The target is a Rho-GAP domain-containing protein from Anncaliia algerae PRA339, possibly a single domain of it.

Target sequence: MNTVGPVTNSNAAEEYDFLDIKTQTYLRKKCANKYNNKGIINSFFDFINPFNHCLSYESKPKISPYIFKVIRYLIKEGTRTERIFDIPSNPYVTDGLCQLIKYNKEVDLSDFDIYTIANACKQYIREELDGLIPKDISVTLEKNIKKGNPLKDLEYLPFTLEHEKRILLIHLFTLFKKIDENSYFNGMTLKNIFICSAPSILPKIVQKNLRDFIPMTEILVNIYNLDFRYVPSKLIDN

Starting minibinder: SAEDALLLFKNIAPEDRLYIDVNEDGRLVEVPPPGGEDNPTDEQRAARAALFADATEVYDELAAAEQ

All structures and binding outcomes here were computed, not measured.

## Trial 1: E37K+V58I

The binder's loop residue E37 hydrogen-bonded to target Y92 through a backbone contact, and V58, in the binder's second helix, rested against target R211. With both swaps, predicted binding stayed about level, and the starting design remained the baseline. I58 reached target L210 as well as R211, while K37 only grazed Y92 and binder D38 lost its hydrogen bond there. A small gain and a small loss may have cancelled.

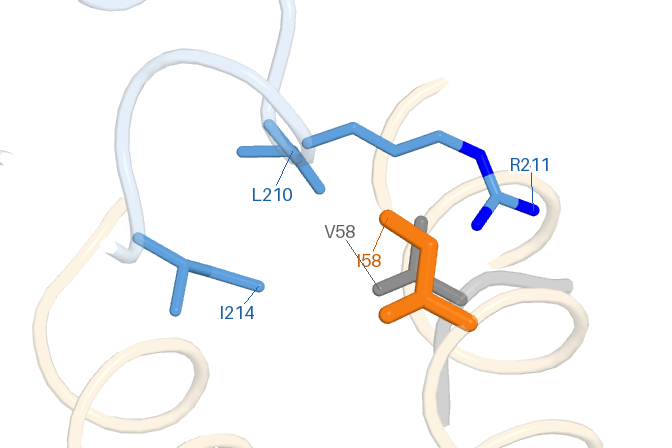
V58I beside target L210, R211 and I214, with the old side chain gray, the new one orange and target residues blue. These views use one predicted model apiece and draw its polar contacts as dashes; only those that persist from model to model count as bonds in the text.

## Trial 2: D4S+V58E

D4, in the binder's first helix, formed a salt bridge with target K191 and touched I195, while binder V58 met target R211. Compared with the baseline, this variant showed a large loss of predicted affinity. No reliable complex emerged. Serine cannot keep the salt bridge, and glutamate puts charge into a nonpolar contact, so either could have been responsible.

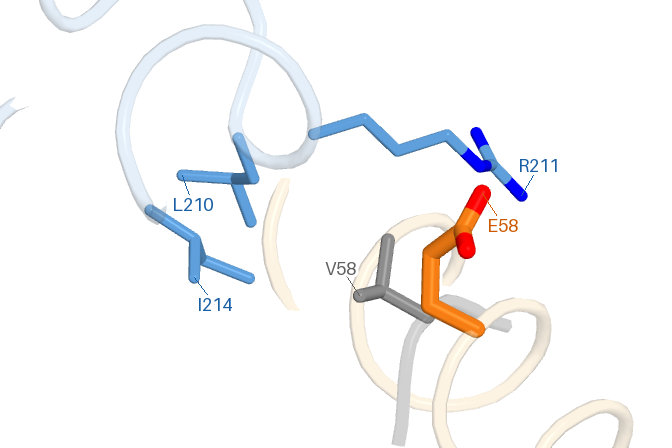
V58E laid onto the earlier design's pose, with target L210, R211 and I214.

## Trial 3: P34D+E57D

The binder's loop residue P34 lay against target P88 and S89, and E57, in its second helix, paired with target R211. According to the prediction, the variant bound far worse than the baseline. Its placement was too uncertain to read contacts. Aspartate lacks both proline's rigidity and glutamate's reach, but this trial could not separate those effects.

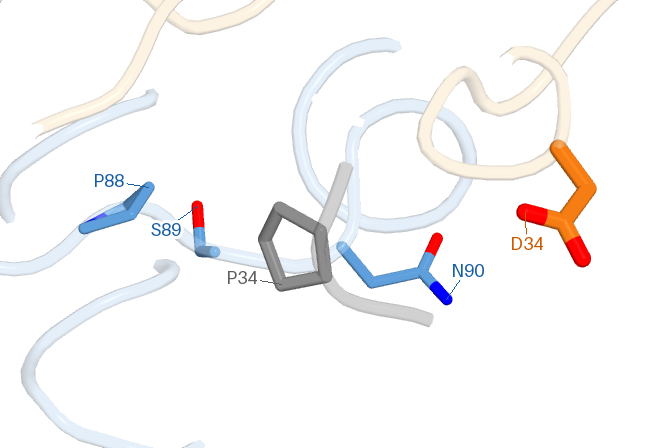
P34D laid onto the earlier design's pose, with target P88, S89 and N90.

## Trial 4: E37D

This swap shortened binder E37, which had a backbone hydrogen bond with target Y92. Modelled binding held roughly steady, and the baseline stood. D37 hardly reached Y92, suggesting, as in trial 1, that this bond contributed little.

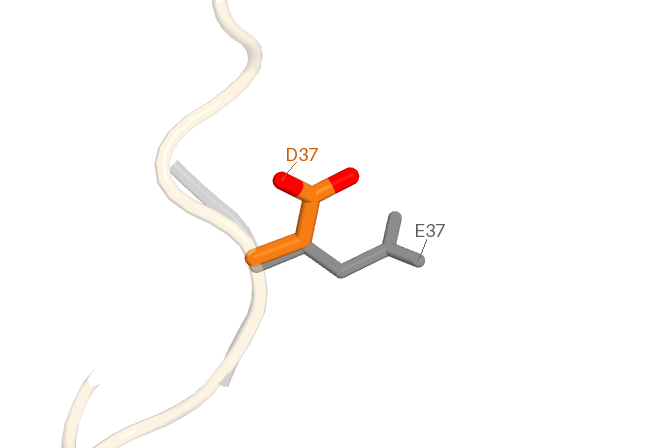
E37D, with no target residue near enough to draw.

## Trial 5: A55Y+E61Q

In the binder's second helix, A55 just brushed target L210 and E61 formed a salt bridge with target R211. Against the baseline, predicted affinity fell sharply. No dependable binding arrangement was found. Tyrosine may have been too bulky, or neutral glutamine a poor partner for the arginine.

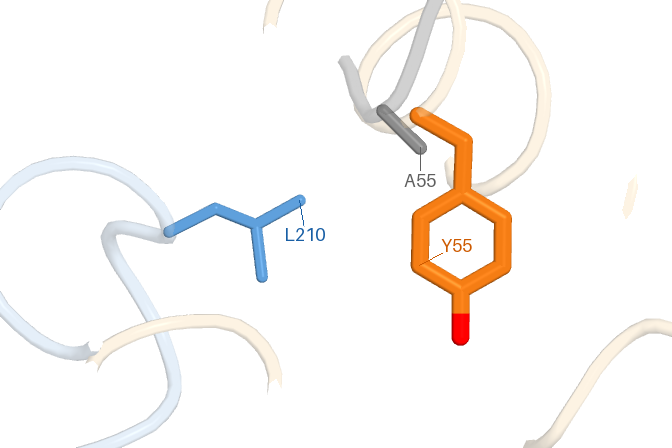
A55Y laid onto the earlier design's pose, with target L210.

## Trial 6: P34D

Binder P34, which contacted target P88 and S89, was now replaced alone. The variant was predicted to bind about as well as the baseline and was not kept. D34 made no lasting contact, and binder D38 lost its hydrogen bond to target Y92. The loss in trial 3 therefore probably came from E57D or from the combination.

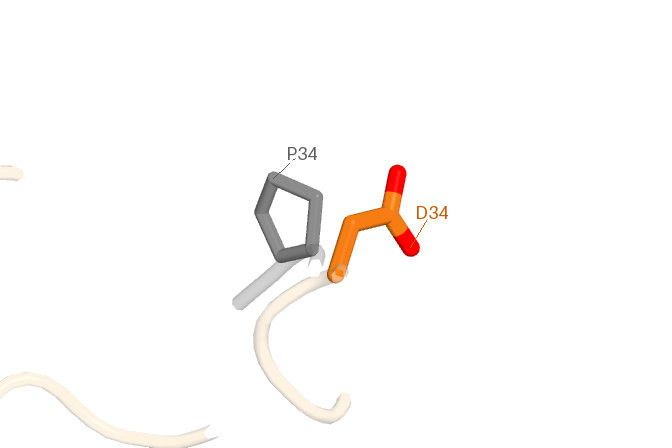
P34D with the old binder laid onto the new pose, and no target residue near enough to draw.

## Trial 7: L51F+A55D

Both positions faced target L210 from the binder's second helix, L51 closely and A55 marginally. Computed binding dropped steeply. The variant had no trustworthy position on the target. A larger ring might have disturbed the packing, and a charge beside leucine could be costly, but neither swap was tested alone.

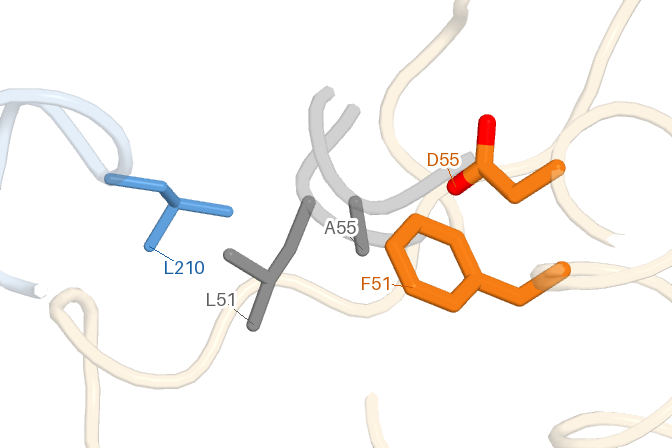
L51F+A55D laid onto the earlier design's pose, with target L210.

## Trial 8: A55P

Binder A55, at the fringe of target L210, became proline. Relative to the baseline, the variant lost much of its predicted affinity. The complex could not be modelled with confidence. Proline probably disrupted the helix, and all the variants changed here were consistent with a need for a small, helix-friendly residue.

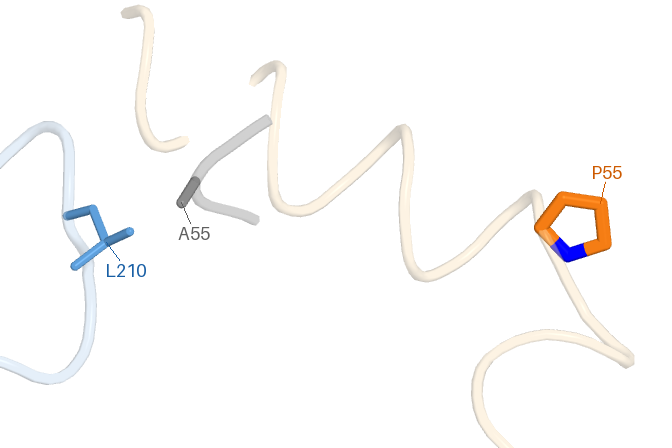
A55P laid onto the earlier design's pose, with target L210.

## Trial 9: D60N

D60, in the binder's second helix, had no persistent contact with the target. The prediction had this variant binding far better, and it became the baseline. N60 also stayed clear of the target. Elsewhere, binder Y19 settled against target P88, and binder D38 lost its bond to target Y92. Removing a charge from an acidic stretch may have steadied the helix, but the contacts did not explain so large a gain.

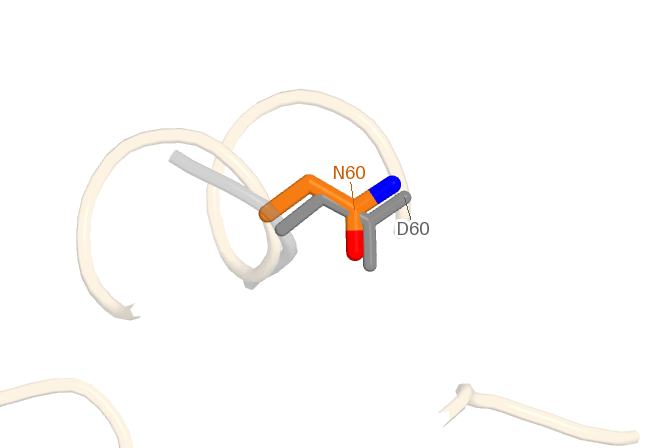
D60N, with no target residue near enough to draw.

## Trial 10: N11Q+T56S

N11, in the binder's first helix, hydrogen-bonded to target K122 and touched C196, while T56, in the second, had no regular target partner. Predicted binding went up, and both swaps joined D60N in the baseline. Q11 kept the same partners, S56 stayed out of contact, and binder P34 left target P88. The longer amide may have fitted better, although neither swap could be credited alone.

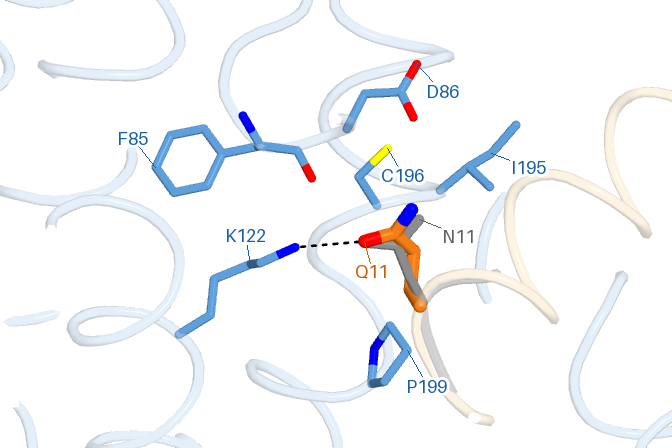
N11Q among target F85, D86, K122, I195, C196 and P199.

## Trial 11: L8E+D38Q

L8, in the binder's first helix, nestled among target I195, P199, F213, I214 and T217, whereas the binder's loop residue D38 now only skimmed target Y92. Compared with the baseline, modelled affinity suffered a large loss. No convincing complex formed. Burying a charge in that hydrophobic pocket was the likelier cause, though L8E was not isolated.

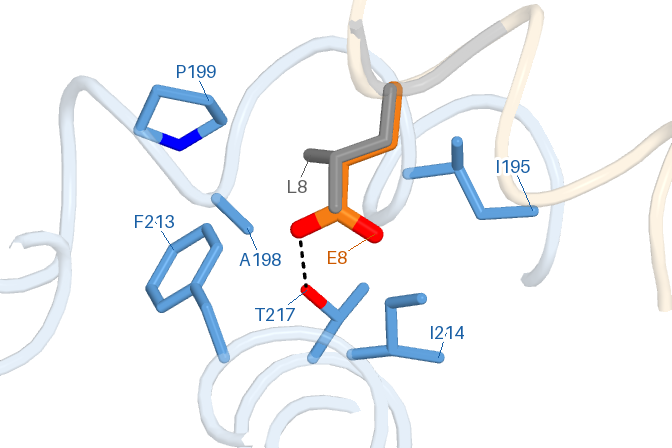
L8E among target I195, A198, P199, F213, I214 and T217.

## Trial 12: L7V

L7, in the binder's first helix, lay across target N192, I195 and C196. The variant was predicted to bind worse than the baseline. V7 retained only I195. Binder P34 and D54 also parted from target S89 and L210, respectively, and binder K10 moved away from the like-charged target R83. Valine was probably too short to cover this patch, and it favors helices less than leucine does.

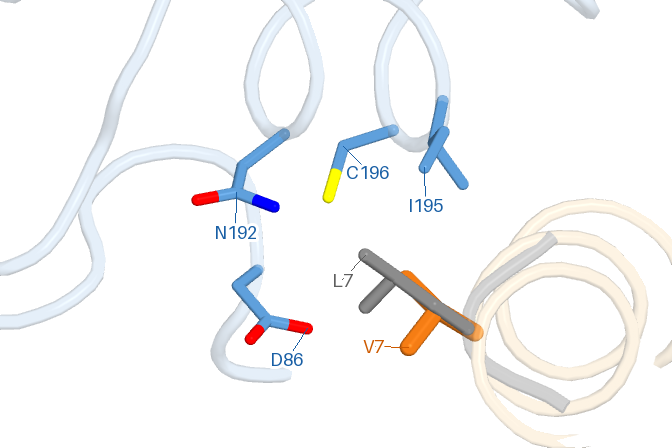
L7V with target D86, N192, I195 and C196.

## Trial 13: P34D

This swap returned on the updated baseline, where binder P34 touched target S89 and P91. Predicted binding went down. D34 held no stable contact, and binder R17 lost both its packing against target P91 and its salt bridge with D95. Binder K10 again drew away from target R83. Given trial 6, proline's value seemed to depend on context: here it may have helped hold R17 in place.

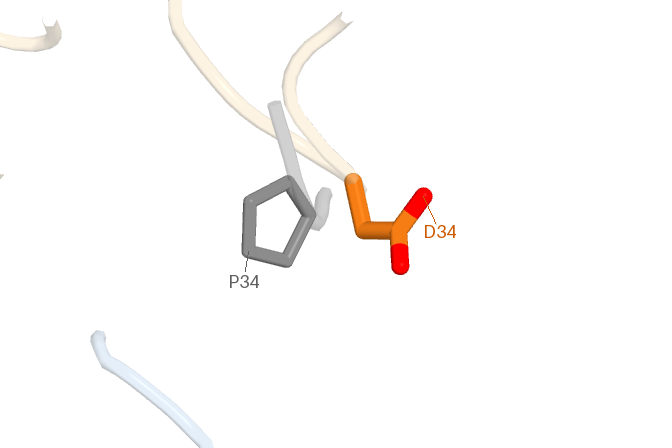
P34D with the old binder laid onto the new pose, and no target residue near enough to draw.

## Trial 14: V58E

Binder V58, seated against target R211, was changed alone this time. The variant showed far lower predicted affinity than the baseline. E58 kept the contact and added a salt bridge to R211, but binder E57 lost its own. Binder D54 left target L210, while binder P34 regained target P88. The new charge apparently just displaced an existing pairing, at a site where nonpolar isoleucine had been tolerated.

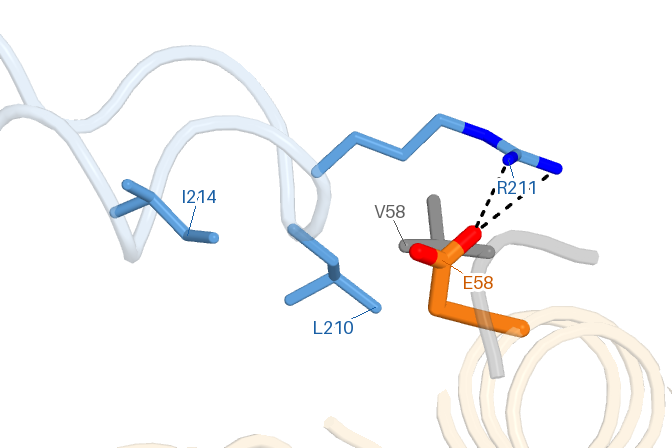
V58E with target L210, R211 and I214.

## Trial 15: E15F+E30P

E15, at the end of the binder's first helix, formed a salt bridge with target R126, and E30, in its second strand, had no consistent target contact. According to the prediction, the variant bound better, and both swaps were kept. F15 packed against target Q123 and R126, P30 stayed off the interface, and binder D54 lost touch with target L210. An aromatic ring can lie favorably along such long side chains, but proline may also have helped by stiffening the binder.

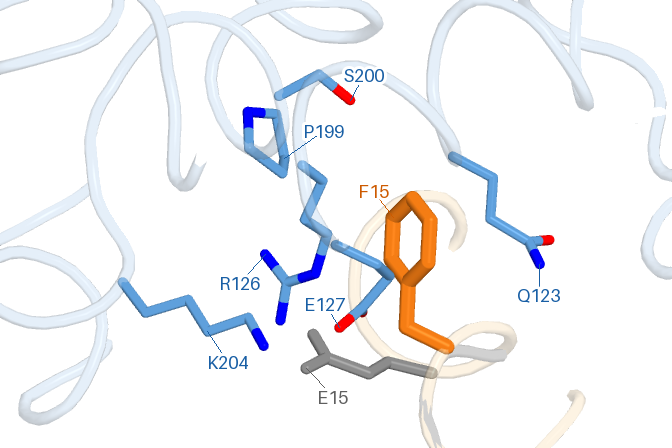
E15F with target Q123, R126, E127, P199, S200 and K204.

## The final design

The best design carried N11Q+E15F+E30P+T56S+D60N and was predicted to bind far better than the start, with a confidently modelled interface.

Final sequence: SAEDALLLFKQIAPFDRLYIDVNEDGRLVPVPPPGGEDNPTDEQRAARAALFADASEVYNELAAAEQ

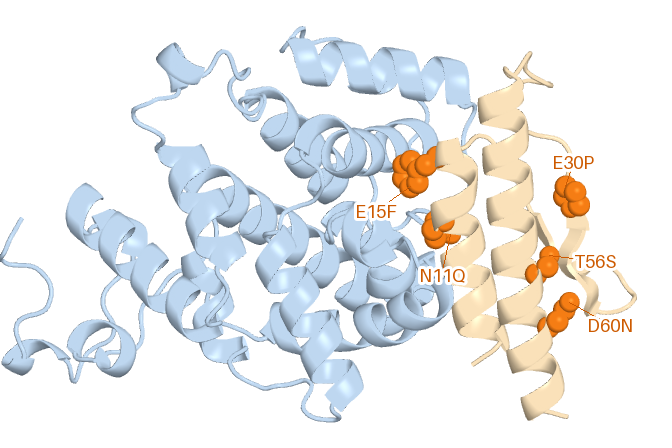
The final complex, with the target pale blue, the binder pale orange and side chains that differ from the start as orange spheres.

## What the target wants

The predictions favored a hydrophobic first helix on the binder: L7 across target N192, I195 and C196, L8 in the pocket between target I195 and T217, and the unvaried F9 and I12 alongside. Around this core, binder D4 supplied an acid for target K191, Q11 an amide for target K122 and the D86 backbone, and F15 a ring for target Q123 and R126.

At target R211, the predictions favored a nonpolar binder residue 58, with E61 providing the salt bridge. In the loops, binder R17 paired with target D95, Y19 met target P88, and P34 met target S89, while hydrogen bonds to target Y92 appeared dispensable. Neutral N60 gave the largest predicted gain without any steady target contact.

The predictions disfavored shortening binder L7, placing glutamate at 58 or proline at 55, and replacing P34 with aspartate in the improved design. Evidence against charge at 8, charge or bulk at 55, and changes to D4, L51, E57 or E61 came only from paired swaps and was less certain.